The surface this nanobody covers on its target, a bacterial Imm33 domain-containing immunity protein, combines a phenylalanine-bearing N-terminal loop, an exposed strand, a short helix and a polar loop.

Target sequence: MFGFKNKKKYKIPGDKIRKLIDSNEGCIATDRITIDGCKVGFMYREVPSPSNPDSGWRFMSGDEDDDYMNNPENHSVYQVNTICNYDTEIIQFLDAPTGTAFIRDQTGKLVLDEDWESPED

Starting nanobody: EVQLVESGGGLVQPGRSLTLSCAASGFTISSNAMGWYRQAPGKQRELVAAILDDEPNYADSVKGRFTISRDNAKNSIYLQMNSLRPEDTALYYCAILKHIEDDDSDRLFALYWGQGTQVTVSS

Predicted starting complex, target first:
Amino acid sequence: MFGFKNKKKYKIPGDKIRKLIDSNEGCIATDRITIDGCKVGFMYREVPSPSNPDSGWRFMSGDEDDDYMNNPENHSVYQVNTICNYDTEIIQFLDAPTGTAFIRDQTGKLVLDEDWESPED
Amino acid sequence: EVQLVESGGGLVQPGRSLTLSCAASGFTISSNAMGWYRQAPGKQRELVAAILDDEPNYADSVKGRFTISRDNAKNSIYLQMNSLRPEDTALYYCAILKHIEDDDSDRLFALYWGQGTQVTVSS
Repeated sequence: MFGFKNKKKYKIPGDKIRKLIDSNEGCIATDRITIDGCKVGFMYREVPSPSNPDSGWRFMSGDEDDDYMNNPENHSVYQVNTICNYDTEIIQFLDAPTGTAFIRDQTGKLVLDEDWESPED
Repeated sequence: EVQLVESGGGLVQPGRSLTLSCAASGFTISSNAMGWYRQAPGKQRELVAAILDDEPNYADSVKGRFTISRDNAKNSIYLQMNSLRPEDTALYYCAILKHIEDDDSDRLFALYWGQGTQVTVSS
């Protein structure tokens, strides 16, 4: 049994997370959202790894540079419901199929990113 | 760029020992849970050992035989494998681990792993 405690100080404490969706599926999100409190600026759904099955959703604020994204300390795994607490606008898109991405436009709306291609990893 | 490079695998006789090494670059291992997975032919990849803040944990199949350790100065983790058995034959992977936040099951997720090093235990 492998149990570890997370030392990060989240913007919304775990006991304040409310159930907003009927799913326990996991996702990956950057600390820009959960530590720094930014809204989701970019989200995409990839095919989950067979060894790590989850929802396939990946969430970021969209201002992360390559060095930030390449540092595993800047990422954590959550239930998708947790990220919904940080940005409820994502809820309407969670049924989108794998291979789909959304980007927040200059008006502040999440819109389909038609030109996005899934990472090869 | 994150890289995990495993080494130290080889062909050994049953009852012998090997030490695997995993050198990490592009990030600092001291702030992350790290682990060793293995994948035998025809089987799913399984977590063998994990370490966070010098607290190791092991799968039941290797307890008492395998020891995971970490050297933060070398940004590396190790797996000391003693009393090796043919069923330990597998490709061994070093991994960065995360637990799923707000999840009662304490499920672990391997965020990244390397190419692996082969261990073959055979007469």

All structures and binding effects described here are computed predictions rather than measurements. Residues are numbered sequentially along each chain, not by an antibody scheme. The parent sequence is the best design available when a trial begins.

## Trial 1

Following Asp102→Gly + Arg107→Gly, the modelled complex is less stable. In CDR3, Asp102 hydrogen-bonds to target Gln79 and Thr82, while Arg107 only grazes target Asn24. The variant cannot be placed reliably, but two glycines plausibly loosen the loop as well as removing its side-chain contacts.

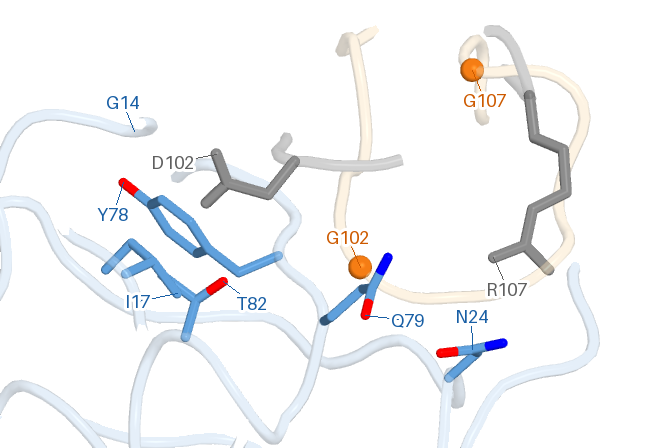
Asp102→Gly + Arg107→Gly on the parent's pose, with old side chains gray, new ones orange and target residues, including Asn24, Gln79 and Thr82, blue. Each close-up shows one of several predicted models, with close polar atoms joined by dashes; the text counts only contacts that most of the models share.

## Trial 2

After Asn32→Leu + Ile100→Phe, predicted affinity is much higher. In CDR1, Leu32 rests against target Pro72 and Glu73, which asparagine hardly reaches. In CDR3, Phe100 keeps isoleucine's contacts with target Val77 and Tyr78 and adds Gly26. Either edit may help by burying more surface, and both are carried forward.

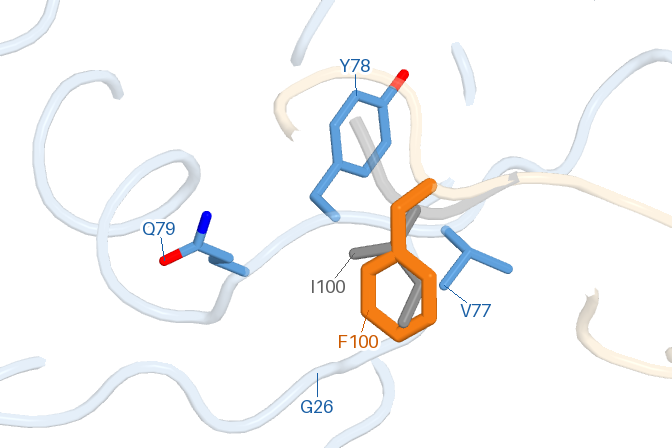
Ile100→Phe beside target Gly26, Val77 and Tyr78.

## Trial 3

The Ser31→Phe + Lys98→Ile variant is predicted to bind far less strongly than the parent sequence. Binder Ser31 hydrogen-bonds to target Glu73, and binder Lys98 to the backbone of target Pro72 and His75. No dependable pose emerges, but neither new side chain can form such bonds. That loss may outweigh any relief of repulsion from target Lys8.

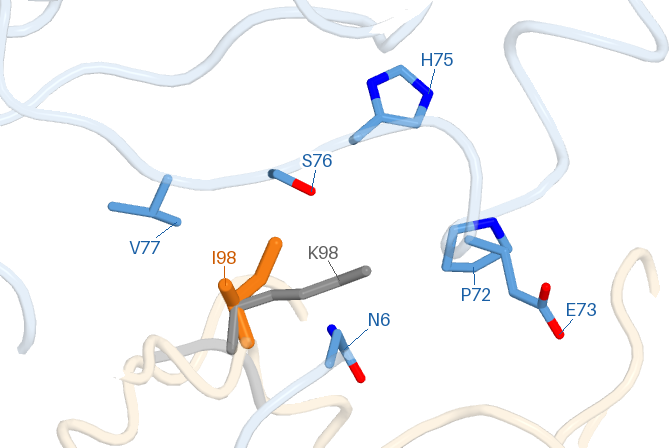
Lys98→Ile on the parent's pose, near target Pro72, His75 and Val77.

## Trial 4

After Leu52→Tyr + Asp102→Tyr, the binder is expected to gain affinity. CDR2 position 52 contacts target Phe4 either way. Binder Tyr102 gives up aspartate's hydrogen bonds but lies against target Tyr10, Gly14, Ile17, Tyr78 and Thr82, bonding to Tyr86 and the Ile12 backbone. A hydroxyl-tipped ring seems suited to this partly nonpolar site, although its contribution is not isolated. Both edits are kept.

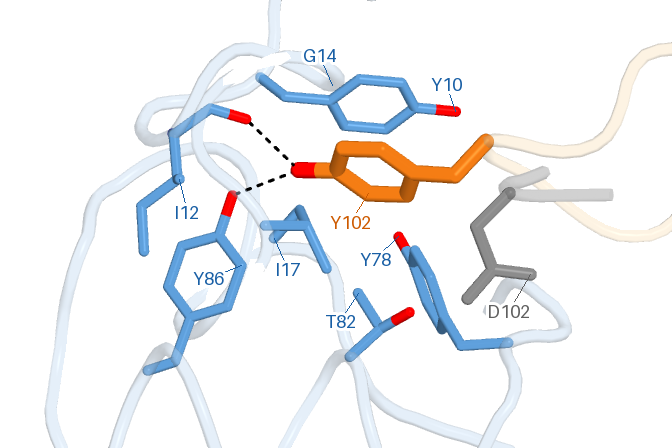
Asp102→Tyr among target Tyr10, Ile12, Ile17, Tyr78 and Tyr86.

## Trial 5

Against the parent sequence, Glu101→Asp + Tyr102→Asp gives much weaker predicted binding. Binder Asp101 retains glutamate's hydrogen bonds to target Asn6, Tyr10 and Val77 and adds one to Ser76. Binder Asp102 recovers its earlier bonds but lacks the ring's broad packing. That is the more visible loss, though shortening residue 101 may also cost something.

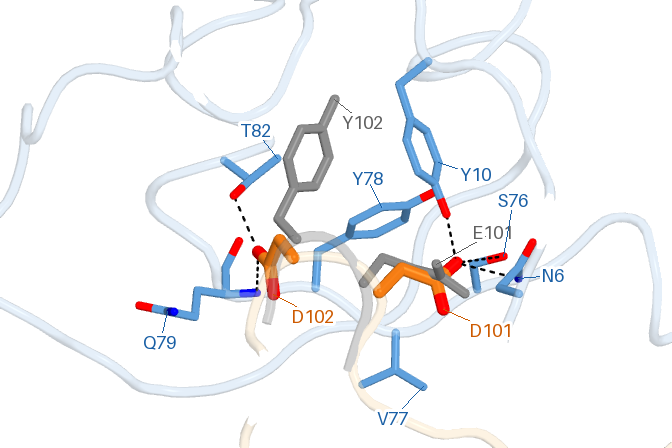
Glu101→Asp + Tyr102→Asp near target Asn6, Tyr10, Ser76 and Thr82.

## Trial 6

Computed binding strength for Asp53→Gly + Pro56→Thr seems level with the parent sequence. Neither CDR2 position contacts the target steadily, before or after, which may explain the tolerance. Binder Phe100 loses its contact with target Gly26 at no evident cost. The edits are not kept.

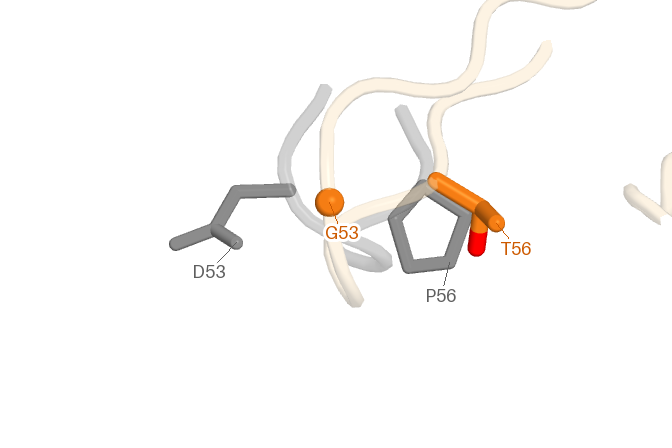
Asp53→Gly + Pro56→Thr, with no target residue close enough to draw.

## Trial 7

Following His99→Arg + Tyr102→Asp, the modelled complex is about equally stable, and the parent sequence stays. Like histidine, binder Arg99 touches target Phe4 and bonds to its backbone, while position 102 again loses its aromatic packing. The contacts do not explain the tie: arginine may compensate, or Tyr102 may matter less than its contacts suggest.

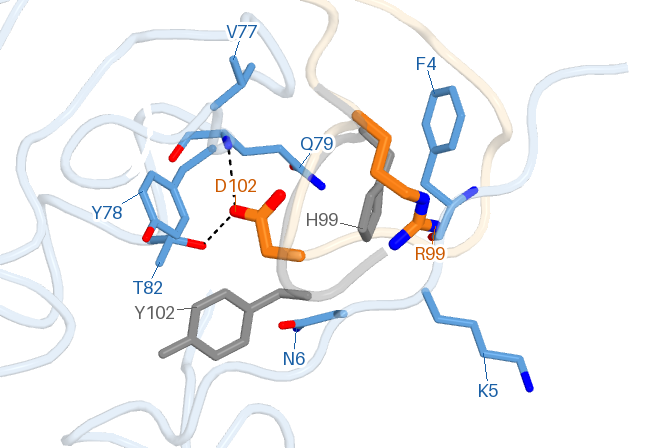
His99→Arg + Tyr102→Asp near target Phe4, Tyr78, Gln79 and Thr82.

## Trial 8

After Leu32→Tyr + Asp106→Val + Phe109→Gln, predicted affinity is far lower, and the binding geometry is uncertain. The parent's Phe109 sits against target Ile28, Asn52, Asp54 and Val77, whereas its Asp106 is peripheral. Polar glutamine may cover that patch poorly, and tyrosine may crowd leucine's place at target Pro72 and Glu73.

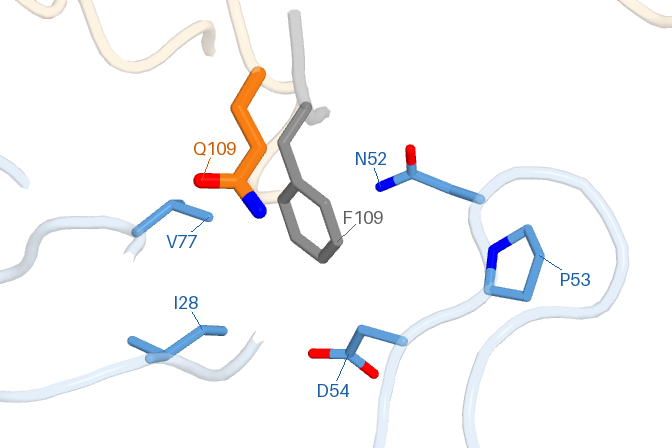
Phe109→Gln on the parent's pose, near target Ile28, Asn52 and Val77.

## Trial 9

The Phe27→Val + Asn57→Asp + Tyr58→Phe variant is predicted to bind less strongly than the parent sequence. Binder Asp57 adds backbone hydrogen bonds with target Met1 and Phe2, and binder position 58 remains marginal. In CDR1, Val27 still meets target Pro72, but may cover it less well than a ring. Binder Phe100 also loses target Gly26, although trial 6 tolerates that.

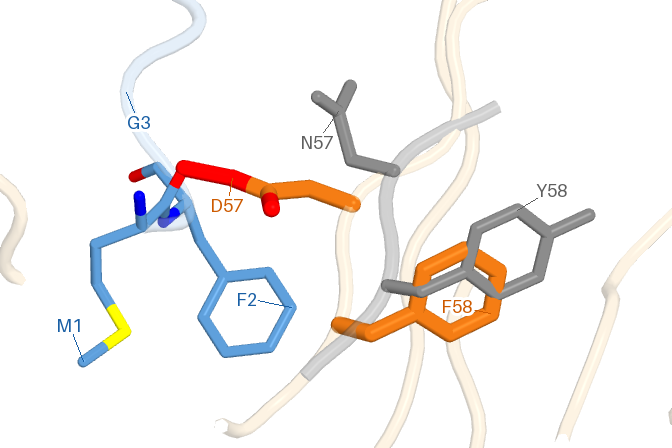
Asn57→Asp + Tyr58→Phe beside target Met1, Phe2 and Gly3.

## Trial 10

After Tyr52→Trp + Tyr58→Phe, the binder is expected to roughly match the parent sequence in affinity. Binder position 52 still leans on target Phe4, and position 58 still only brushes target Phe2. The larger ring finds no new partner, and neither edit is retained.

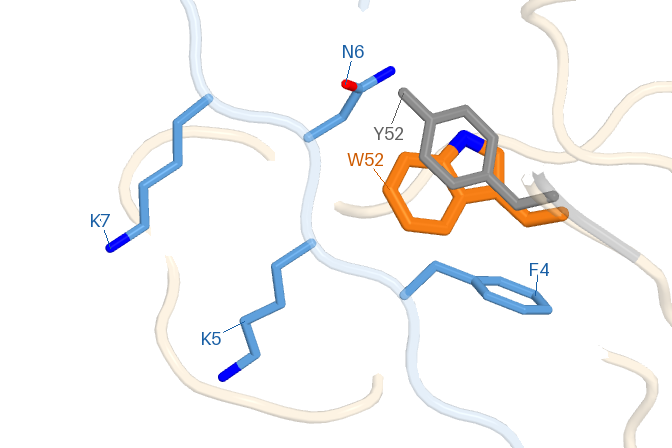
Tyr52→Trp near target Phe4, Lys5, Asn6 and Lys7.

## Trial 11

Compared with the parent sequence, Asp106→Asn + Phe109→Trp gives weaker predicted binding. Binder position 106 stays at the fringe. Binder Trp109 gains target Pro53 but loses Ile28, suggesting that the bulkier ring sits away from a useful hydrophobic partner.

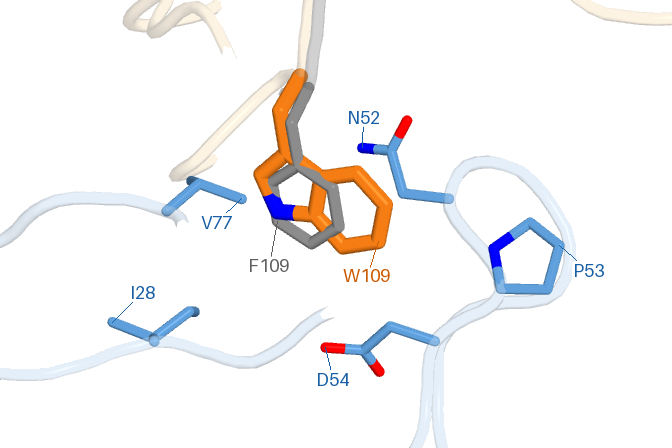
Phe109→Trp among target Ile28, Asn52, Pro53, Asp54 and Val77.

## Trial 12

Computed binding strength for Leu97→Ile + His99→Met + Asp104→Pro seems higher than for the parent sequence. In CDR3, Ile97 reaches target Phe4, where leucine has no steady contact. Met99 stays against the same ring without histidine's backbone hydrogen bond. A more hydrophobic surround may suit Phe4, and Pro104, which makes no lasting contact, may stiffen the binder loop. All three are carried forward.

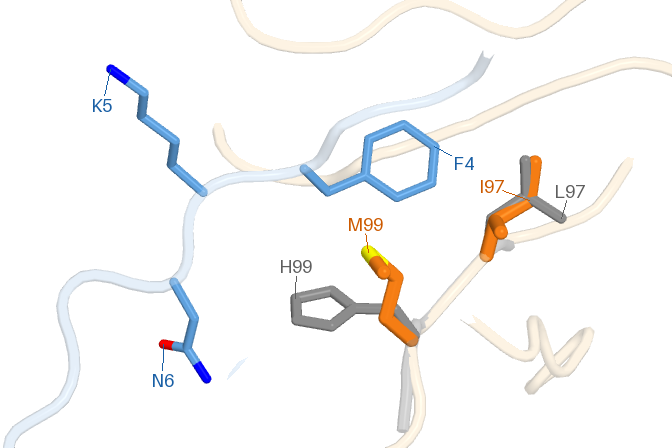
Leu97→Ile + His99→Met beside target Phe4, Lys5 and Asn6.

## Trial 13

Following Leu32→Asn + Tyr102→Asp, the modelled complex is much less stable. Both edits restore starting residues. Binder Asn32 scarcely reaches target Pro72 and Glu73, while binder Asp102 loses target Tyr10, Gly14 and Ile17. Thinner packing at two separate sites is a likely cause.

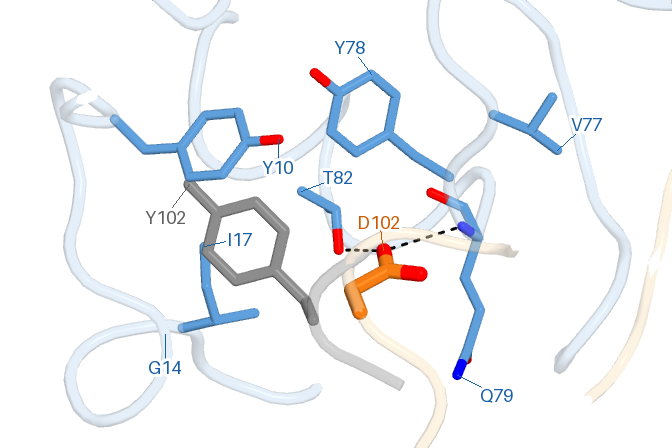
Tyr102→Asp near target Tyr10, Ile17, Tyr78 and Thr82.

## Trial 14

After Tyr58→Pro + Leu111→Lys + Tyr112→Asn, predicted affinity is far lower, with no trustworthy pose. In the parent's CDR3, Leu111 and Tyr112 both contact target Pro72, and Leu111 also meets target Ile28. Charged or polar replacements probably suit these nonpolar partners poorly, and proline may distort CDR2.

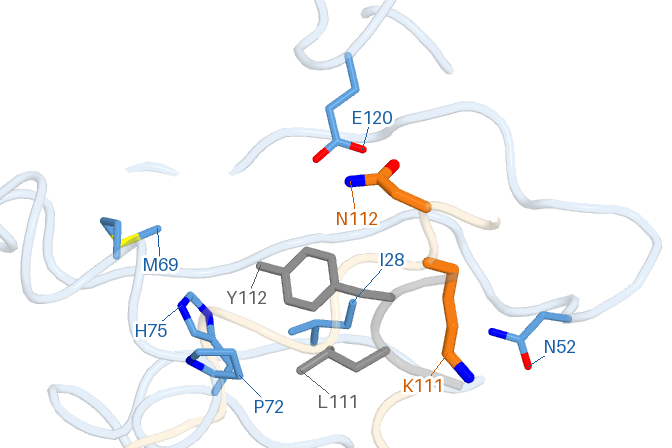
Leu111→Lys + Tyr112→Asn on the parent's pose, near target Ile28 and Pro72.

## Trial 15

The Tyr102→Asn + Asp103→Gln + Phe109→Gly variant is predicted to bind far less strongly than the parent sequence. Binder Asp103 only skims target Gln79, but the other edits remove two well-packed CDR3 rings. Their loss is the likelier explanation, though the variant's own contacts cannot be assigned.

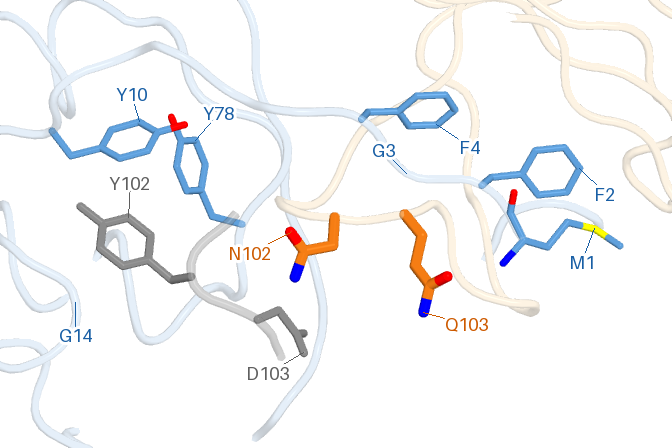
Tyr102→Asn + Asp103→Gln on the parent's pose, with target Tyr10, Gly14 and Tyr78.

## Trial 16

After Asn57→Phe + Glu101→Val + Tyr102→Leu, the binder is expected to lose affinity. Binder position 57 still contacts target Phe2. Binder Val101 keeps the backbone pairing with target Val77 but loses the hydrogen bonds to Asn6 and Tyr10, and binder Leu102 merely grazes target Gly14. New contacts elsewhere, including a bond from binder Arg107 to the target Asn24 backbone, apparently fail to compensate.

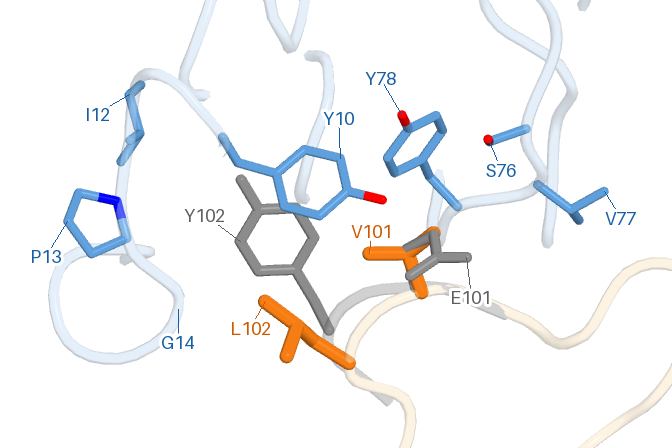
Glu101→Val + Tyr102→Leu near target Tyr10, Gly14, Val77 and Tyr78.

## Trial 17

Relative to the parent sequence, Leu32→Glu + Ala110→Ser gives weaker predicted binding. Binder position 110 keeps its backbone bond to target Asn52. Binder Glu32 retains leucine's partners and bonds to the backbone of target Glu73, but brings two negative charges together. Repulsion may contribute, as may the lost contact between binder Leu111 and target Pro72.

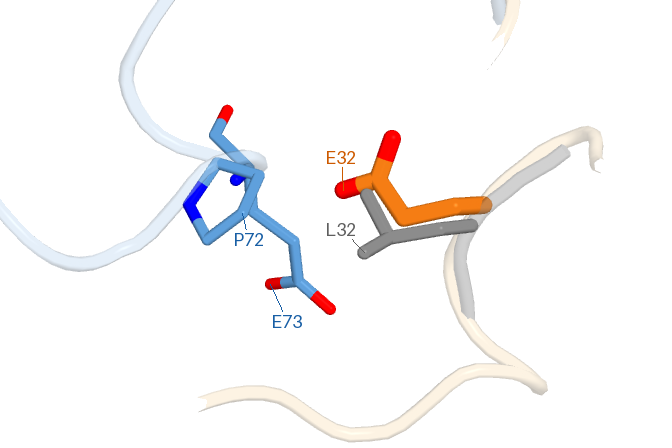
Leu32→Glu beside target Pro72 and Glu73.

## What the target wants

The best design comes from trial 12 and is predicted to bind far more strongly than the start. It carries Asn32→Leu + Leu52→Tyr + Leu97→Ile + His99→Met + Ile100→Phe + Asp102→Tyr + Asp104→Pro.

Final sequence: EVQLVESGGGLVQPGRSLTLSCAASGFTISSLAMGWYRQAPGKQRELVAAIYDDEPNYADSVKGRFTISRDNAKNSIYLQMNSLRPEDTALYYCAIIKMFEYDPSDRLFALYWGQGTQVTVSS

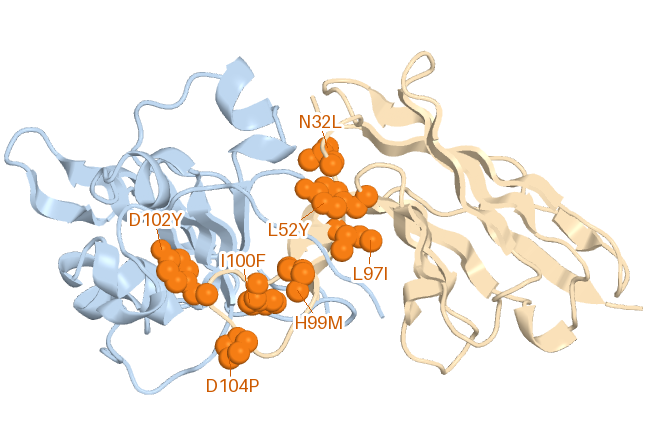
The final complex, with the target pale blue, the binder pale orange and side chains that differ from the start as orange spheres.

Because every trial combines edits, preferences at single positions are inferences. The predictions favor an interface led by CDR3, with phenylalanine at 100 against target Val77 and Tyr78, glutamate at 101 bonding to target Asn6 and Tyr10, and phenylalanine at 109 over target Ile28. Tyrosine is favored at binder position 102, although aspartate is tolerated alongside Arg99.

Around this core, they favor hydrophobic or aromatic cover for target Pro72 from binder Phe27, Leu32, Leu111 and Tyr112, and for target Phe4 from binder Tyr52, Ile97 and Met99. Binder Ser31 and Lys98 appear best left able to form hydrogen bonds. The changes to avoid are a negative charge beside target Glu73, polar replacements against target Ile28 and Pro72, and either removing or enlarging the ring at binder position 109.